Interviewer: A tyrosine stands out as the only aromatic residue at this site on the target, a C-CAP/cofactor C-like domain-containing protein from Sar.

The target sequence is: MSAKKQGNRWNLSGVKGKKGDMMMATVEVKDKKESAYLMDNQFANIFVKNKTSSVALDGCKNCTVTVDEVIATVEVTNCKDITIIVNKQCPSVAIDKTDSCNIDLTKVADPASVDVIAAKSSAMNIQFTHNGVTVEKPLPEQFKYRLDLSGNAKVITEVSDIYSA

The starting minibinder, 89 residues long, is: QHLSEEEKAEILHALQQRLANLQQRAFRIRFMIYEIMEELKELERSEDGAGNERMYRFLQRRLERYMRWLEHVRRRMEEVSEEIRRLRQ

Folding the sequences together gives this model.
Amino acid sequence: MSAKKQGNRWNLSGVKGKKGDMMMATVEVKDKKESAYLMDNQFANIFVKNKTSSVALDGCKNCTVTVDEVIATVEVTNCKDITIIVNKQCPSVAIDKTDSCNIDLTKVADPASVDVIAAKSSAMNIQFTHNGVTVEKPLPEQFKYRLDLSGNAKVITEVSDIYSA
Amino acid sequence: QHLSEEEKAEILHALQQRLANLQQRAFRIRFMIYEIMEELKELERSEDGAGNERMYRFLQRRLERYMRWLEHVRRRMEEVSEEIRRLRQ
Repeated sequence: MSAKKQGNRWNLSGVKGKKGDMMMATVEVKDKKESAYLMDNQFANIFVKNKTSSVALDGCKNCTVTVDEVIATVEVTNCKDITIIVNKQCPSVAIDKTDSCNIDLTKVADPASVDVIAAKSSAMNIQFTHNGVTVEKPLPEQFKYRLDLSGNAKVITEVSDIYSA
Repeated sequence: QHLSEEEKAEILHALQQRLANLQQRAFRIRFMIYEIMEELKELERSEDGAGNERMYRFLQRRLERYMRWLEHVRRRMEEVSEEIRRLRQ
């Protein structure tokens, strides 16, 4: 199935492979102003080629999405069992309402420059290269909140380790 | 009150770096808001009817999320800017 462009957006929907028999699909972005919207794909290896403004996944399951270079954001929303591979650069990855998401930054020269933001999501991991070695770290899912009432009242947030067994 | 000039300089540098990072984040969020609003305009012109409902809801929810996110980042930027001003006095 091939992607279809509407305005500046490439749409790719309904790519359906099977466990053990993944479907491959490519979105060939032609101008950096263009974006990709990937909807309702299952068991698919999707490649978003070239420089793009943004990439959004909506309702995808068991997919691997490889992006080359993204100017703004890769978004993962309402998804399950997703892997995002960044070949060159992406300044931000946003994860929302998603269960199981692996962010692979092992090919990114400066992985510390990538903001990963998560809400209403679980089972998230980041892979990256540090000192020549591949490292994988889980993202926190549980937080402790305390009030700080000295001066301007504010909420202090910490990662909770109560369930880190 | 008990901060040395070196300590003030280090805190100021950290605050300035934090502000710069927040400014970059705000810029990307505004860019996404602009893109989403342009896509909503395009959807209204297309007259595809029921076929567009899923995309319209997705874009509206996405826009709401980015707008809330922008407001949060703007508040954080105001807080950091005020700390910088207080430290320079």

How do they meet?

Designer: That tyrosine, the target's Tyr37, lies on a face made of strands and loops, and two binder helices rest against it. Every structure and binding effect discussed here is predicted, not measured.

Interviewer: The first round mutates the binder with Phe31→Leu in helix 1 and Trp69→Tyr in helix 2. What happens?

Designer: The modelled interaction gets much weaker. Phe31 originally lies against the target's Ser53 and Ala72, and Trp69 against Ala94 and Ile117. Smaller replacements may cover these patches poorly, but the variant has no reliable placement to inspect.

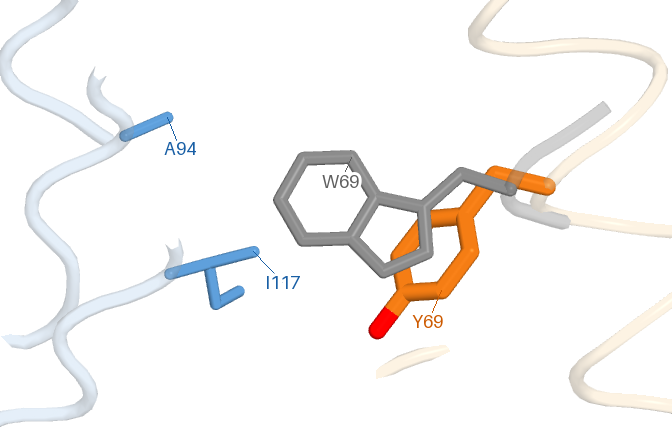
Trp69→Tyr, overlaid on the earlier pose near Ala94 and Ile117, with the old side chain gray, the new one orange and target residues blue. Throughout, dashed lines are the polar contacts of just the one model drawn; the discussion ignores those that don't recur across predictions.

Interviewer: And Phe31→Leu with Tyr66→Phe in helix 2?

Designer: The modelled interaction weakens, again with an uncertain pose. Phenylalanine lacks the hydroxyl with which Tyr66 hydrogen-bonds to the target's Glu75, though Leu31 could also be responsible. The starting design stays.

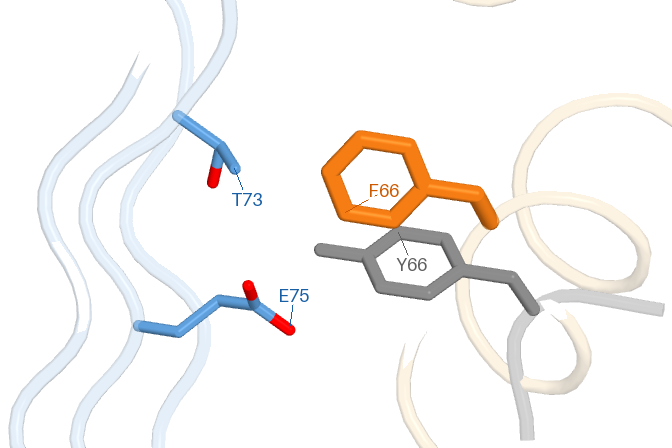
Tyr66→Phe beside the target's Thr73 and Glu75.

Interviewer: What about Asn21→Met in helix 1 with Tyr66→His?

Designer: The modelled interaction gets stronger, and both mutations carry forward. His66 keeps the hydrogen bond to Glu75 with a smaller ring, while the binder's Met32 gains packing against Thr73, and its Phe58 against Ala56. Neither residue at position 21 holds a steady target contact, but its contribution cannot be separated.

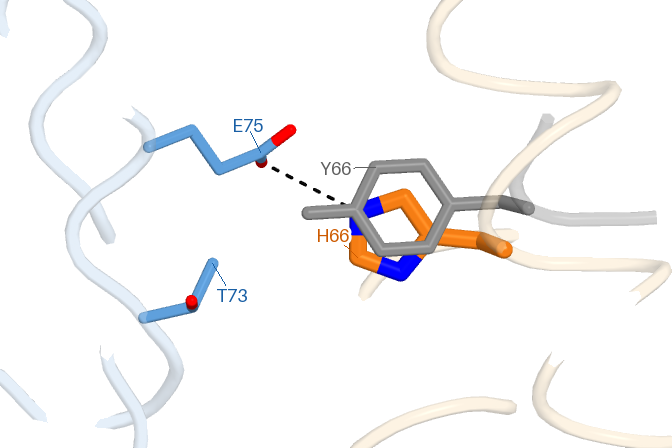
Tyr66→His near the target's Thr73 and Glu75.

Interviewer: Next come Arg25→Lys and Glu39→Arg in helix 1, with Arg65→Met in helix 2.

Designer: These leave the modelled interaction far weaker, with no dependable pose. The original residues form salt bridges: Arg25 with the target's Asp115, Glu39 with Arg9, and Arg65 with Glu75 and Asp96. Reversing one charge and removing another plausibly spoils that match.

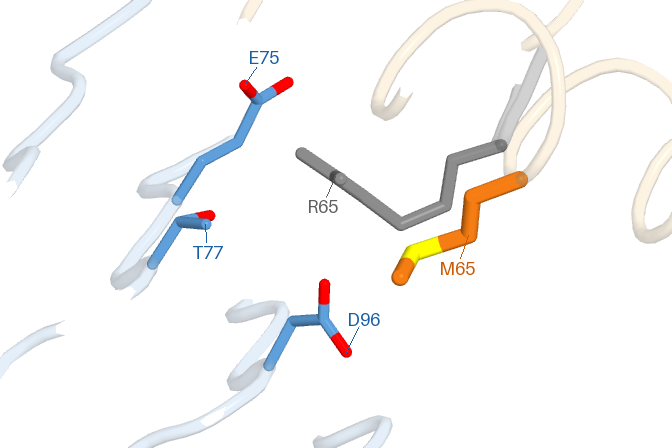
Arg65→Met by the target's Glu75, Thr77 and Asp96.

Interviewer: What does Arg61→Tyr do in helix 2?

Designer: It strengthens the modelled interaction and joins the best design so far. The arginine has no lasting target contact, whereas tyrosine rests against Thr77, Asp96 and Lys97 and hydrogen-bonds to Asp96. A ring with a polar tip seems well suited to this polar patch.

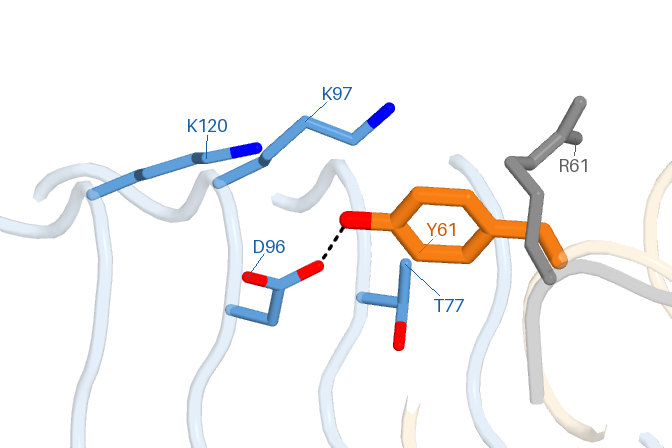
Arg61→Tyr among the target's Thr77, Asp96 and Lys97.

Interviewer: And its neighbour, Arg62→Gln?

Designer: The modelled interaction becomes much weaker. Glutamine hydrogen-bonds to the target's Glu75 and Thr77, but arginine's salt bridge to Glu75 is gone. Neutral hydrogen bonds apparently cannot replace the charge here.

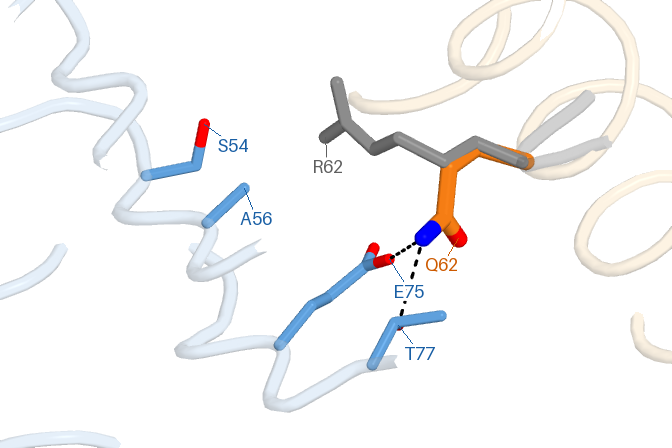
Arg62→Gln near the target's Glu75 and Thr77.

Interviewer: How about Glu42→Asn in helix 1?

Designer: The modelled interaction is essentially unchanged. Neither side chain touches the target consistently in this comparison, and Glu42 stays.

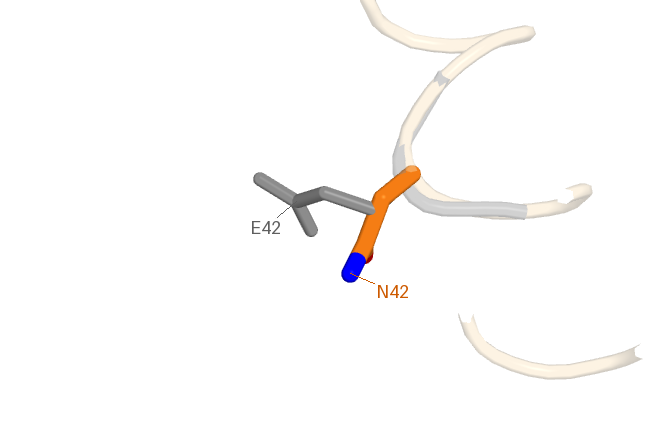
Glu42→Asn, with no target residue close enough to draw.

Interviewer: What follows from Arg25→Ile with Phe58→Leu in helix 2?

Designer: A weaker modelled interaction. Ile25 only grazes Asp115, giving up the salt bridge. Phe58 spans the target's Tyr37, Ala56, Asp58 and Thr77; leucine picks up Met39 but loses Ala56 and Thr77. The binder's Glu39 also trades its bridge to Arg9 for contact with Tyr37, so several losses could contribute.

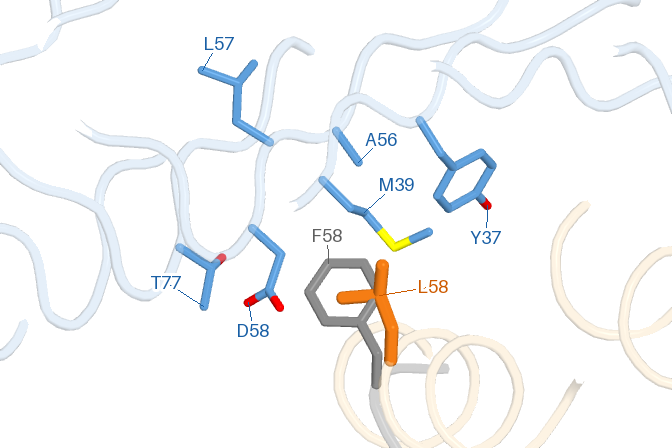
Phe58→Leu near the target's Tyr37, Met39, Ala56 and Thr77.

Interviewer: Take Glu39→Gln together with Met55→Trp and His66→Asn, those two in helix 2.

Designer: The modelled interaction weakens. Gln39 loses the salt bridge to Arg9, and Asn66 scarcely reaches Glu75. Trp55 meets the target's Arg9 and Tyr37 just as methionine does, so its bulk finds no new partner. The binder's Met32 also loses its packing against Ala72 and Thr73.

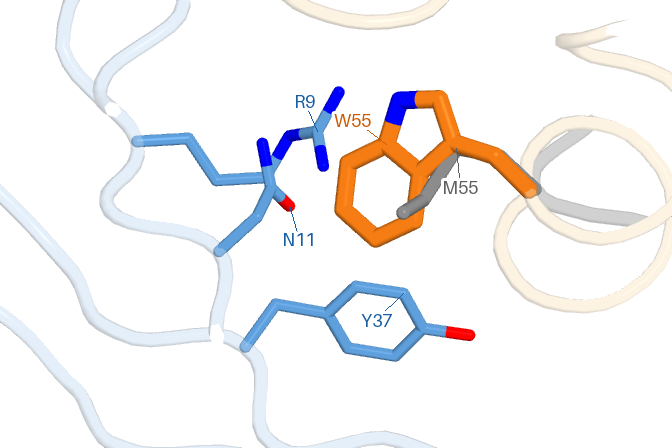
Met55→Trp beside the target's Arg9 and Tyr37.

Interviewer: What about Arg54→Lys, also in helix 2?

Designer: The modelled interaction gets weaker. Arginine lies against the target's Met39 and bridges Asp40 and Asp58. Lysine keeps Met39 and Asp40 but loses Asp58, suggesting that arginine's broad, forked head matters as well as its charge.

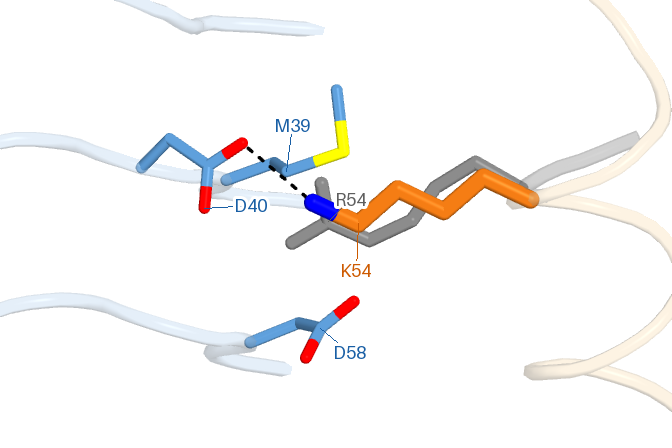
Arg54→Lys by the target's Met39, Asp40 and Asp58.

Interviewer: And Phe58→Lys with Tyr61→Asp?

Designer: Together they make the modelled interaction much weaker. Lys58 forms a salt bridge with the target's Asp58, but the binder's Arg54 loses its own, and the ring's packing against Tyr37, Ala56 and Thr77 disappears. Asp61 retains none of the tyrosine's contacts.

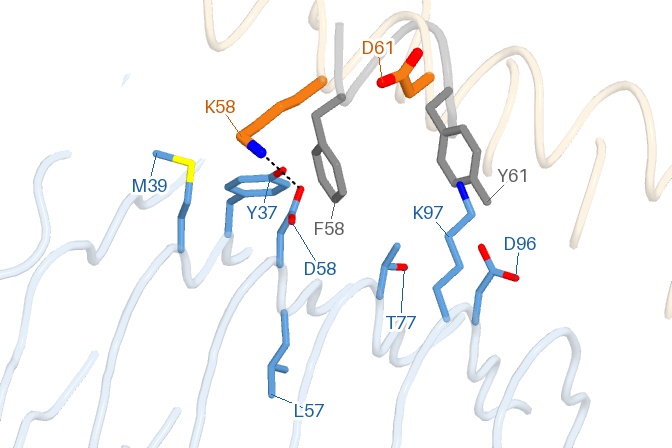
Phe58→Lys and Tyr61→Asp near the target's Tyr37, Asp58, Thr77 and Asp96.

Interviewer: What does Phe58→Glu do alone?

Designer: The modelled interaction is far weaker. Glutamate loses Tyr37, Ala56 and Thr77 and puts a negative charge beside the target's Asp58. Lost packing and repulsion probably combine.

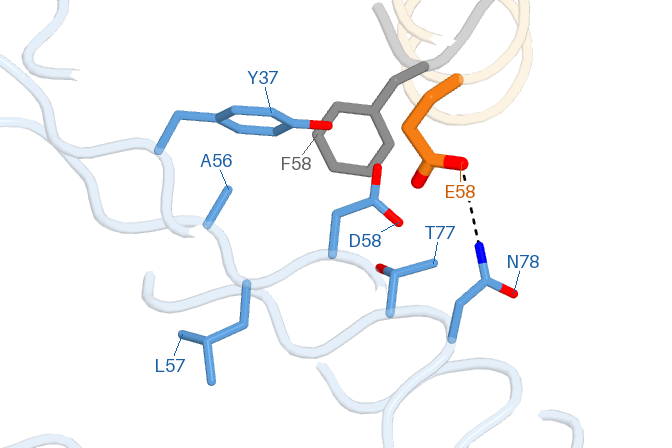
Phe58→Glu among the target's Tyr37, Ala56, Asp58 and Thr77.

Interviewer: Then Arg28→Glu in helix 1, with His66→Ile?

Designer: The modelled interaction weakens sharply. Arg28 lies against the target's Pro91 and pairs with Asp115; glutamate does neither and touches Ile71 instead. Ile66 cannot hydrogen-bond to Glu75. The binder's Phe31 and Trp69 also slip from their usual partners, hinting at a wider disturbance.

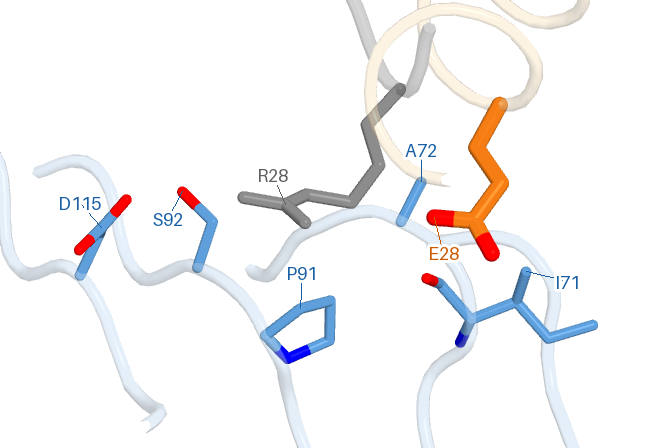
Arg28→Glu near the target's Ile71, Pro91 and Asp115.

Interviewer: Suppose Arg54→Lys comes with Trp69→Ile.

Designer: The result is a much weaker modelled interaction. Lys54 again misses Asp58, while Ile69 loses the target's Ala94 and only brushes Ile117. The drop exceeds that for Lys54 alone, suggesting that the large tryptophan ring matters.

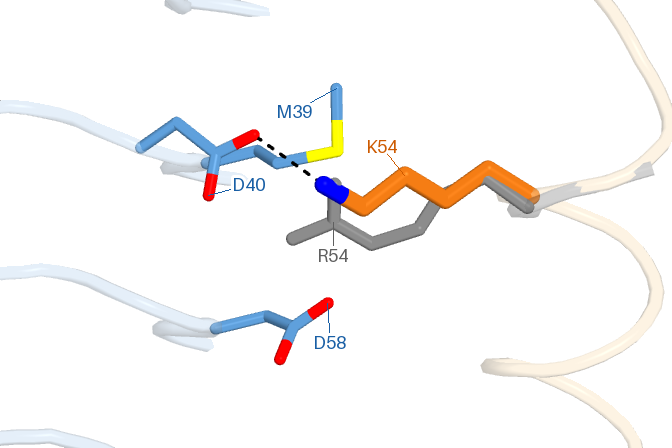
Arg54→Lys beside the target's Met39, Asp40 and Asp58.

Interviewer: What of Arg54→Leu, Phe58→Ile and Tyr61→Gly?

Designer: The modelled interaction gets weaker. Leu54 cannot form salt bridges, Ile58 gains the target's Met39 but loses Ala56 and Thr77, and Gly61 has no side chain to offer. The contacts do not explain why this costs less than some single mutations.

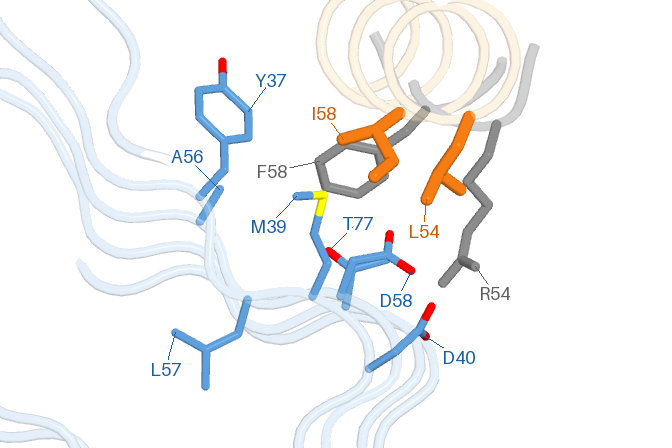
Phe58→Ile and Arg54→Leu near the target's Tyr37, Met39, Asp40 and Asp58.

Interviewer: And Arg25→Tyr with Arg54→Tyr?

Designer: That pair weakens the modelled interaction. Tyr25 rests against the target's Asp115, and Tyr54 touches Met39 and hydrogen-bonds to Asp58, but the salt bridges are lost. These aspartates seem to prefer a positive partner.

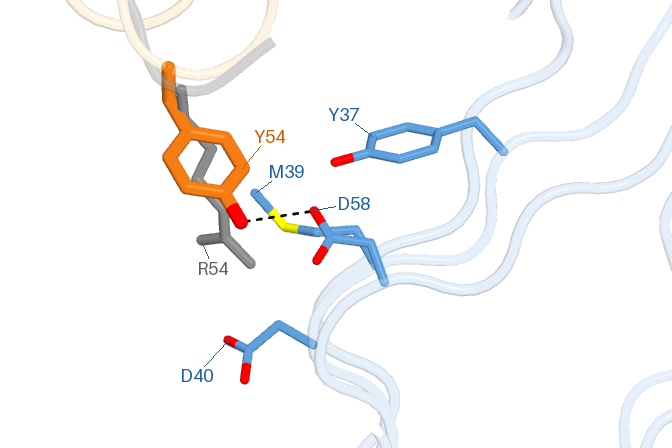
Arg54→Tyr by the target's Met39, Asp40 and Asp58.

Interviewer: How do Ala26→Arg and Glu35→Arg in helix 1 fare with Met55→Ile?

Designer: The modelled interaction gets stronger, making this the best design so far. Arg35 lies against the target's Lys33, which Glu35 hardly reaches. Ile55 keeps Tyr37 but releases Arg9, against which the binder's Glu39 now packs. Position 26 has no steady contact before or after. Better packing may help, but no single mutation can take the credit.

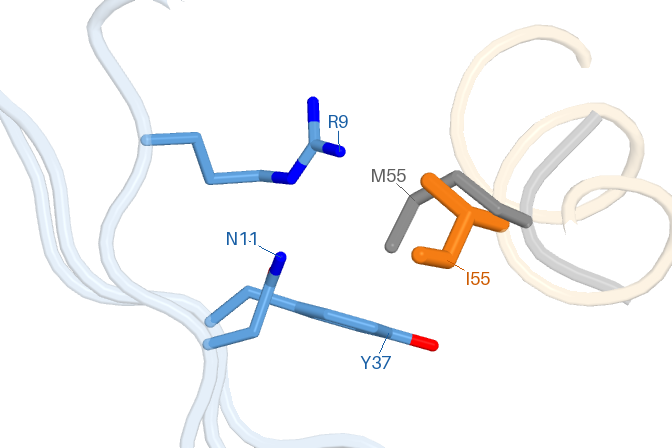
Met55→Ile near the target's Arg9 and Tyr37.

Interviewer: And Arg25→Asn, Glu39→Lys and Phe58→Asp?

Designer: The modelled interaction becomes far weaker, and the pose is unreliable. In the earlier arrangement, Asn25 would offer Asp115 no charge, Lys39 would face the positive Arg9, and the new aspartate would sit by the target's Asp58, so repulsion is a likely factor.

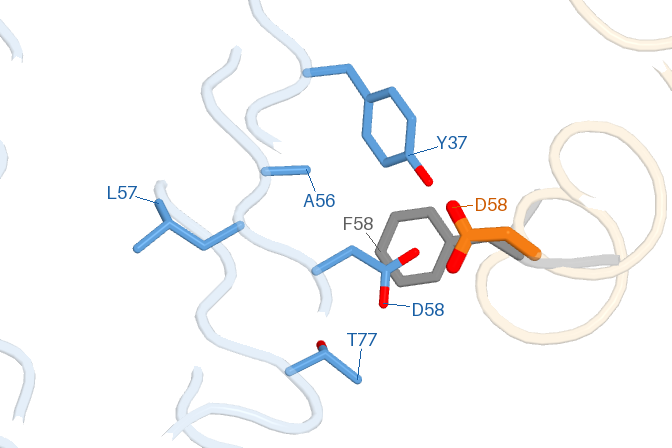
Phe58→Asp, overlaid on the earlier pose near the target's Tyr37, Ala56 and Asp58.

Interviewer: Which design comes out best overall?

Designer: The one carrying Asn21→Met, Ala26→Arg, Glu35→Arg, Met55→Ile, Arg61→Tyr and Tyr66→His. Its modelled interaction is much stronger than the starting design's, and its interface is confidently predicted.

Its sequence is: QHLSEEEKAEILHALQQRLAMLQQRRFRIRFMIYRIMEELKELERSEDGAGNERIYRFLQYRLERHMRWLEHVRRRMEEVSEEIRRLRQ

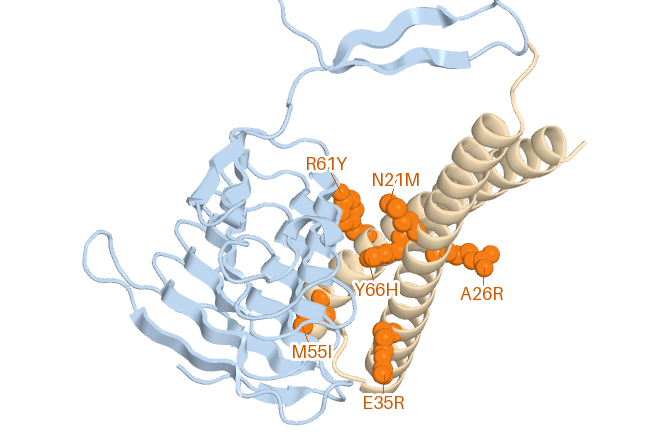
The final complex, with the target pale blue, the binder pale orange and side chains that differ from the start as orange spheres.

Interviewer: So what does this target want from a binder?

Designer: The predictions favor positive charges facing its acidic residues, and rings covering the surface between them. Single mutations give the clearest support: arginine at binder position 54 for Asp40 and Asp58, arginine at 62 for Glu75, phenylalanine at 58 against Tyr37, and tyrosine at 61 by Asp96.

Combined mutations suggest keeping the binder's Arg25 and Arg28 for Asp115, Arg65 for Glu75 and Asp96, and Glu39 for Arg9. They also favor a hydrogen-bonding ring at 66, hydrophobic Ile55 against Tyr37, and the bulk of Phe31 and Trp69 over Ala72 and Ala94. The predictions argue against shrinking those packing rings, neutralizing salt bridges, or placing like charges together, especially an acid beside the target's Asp58.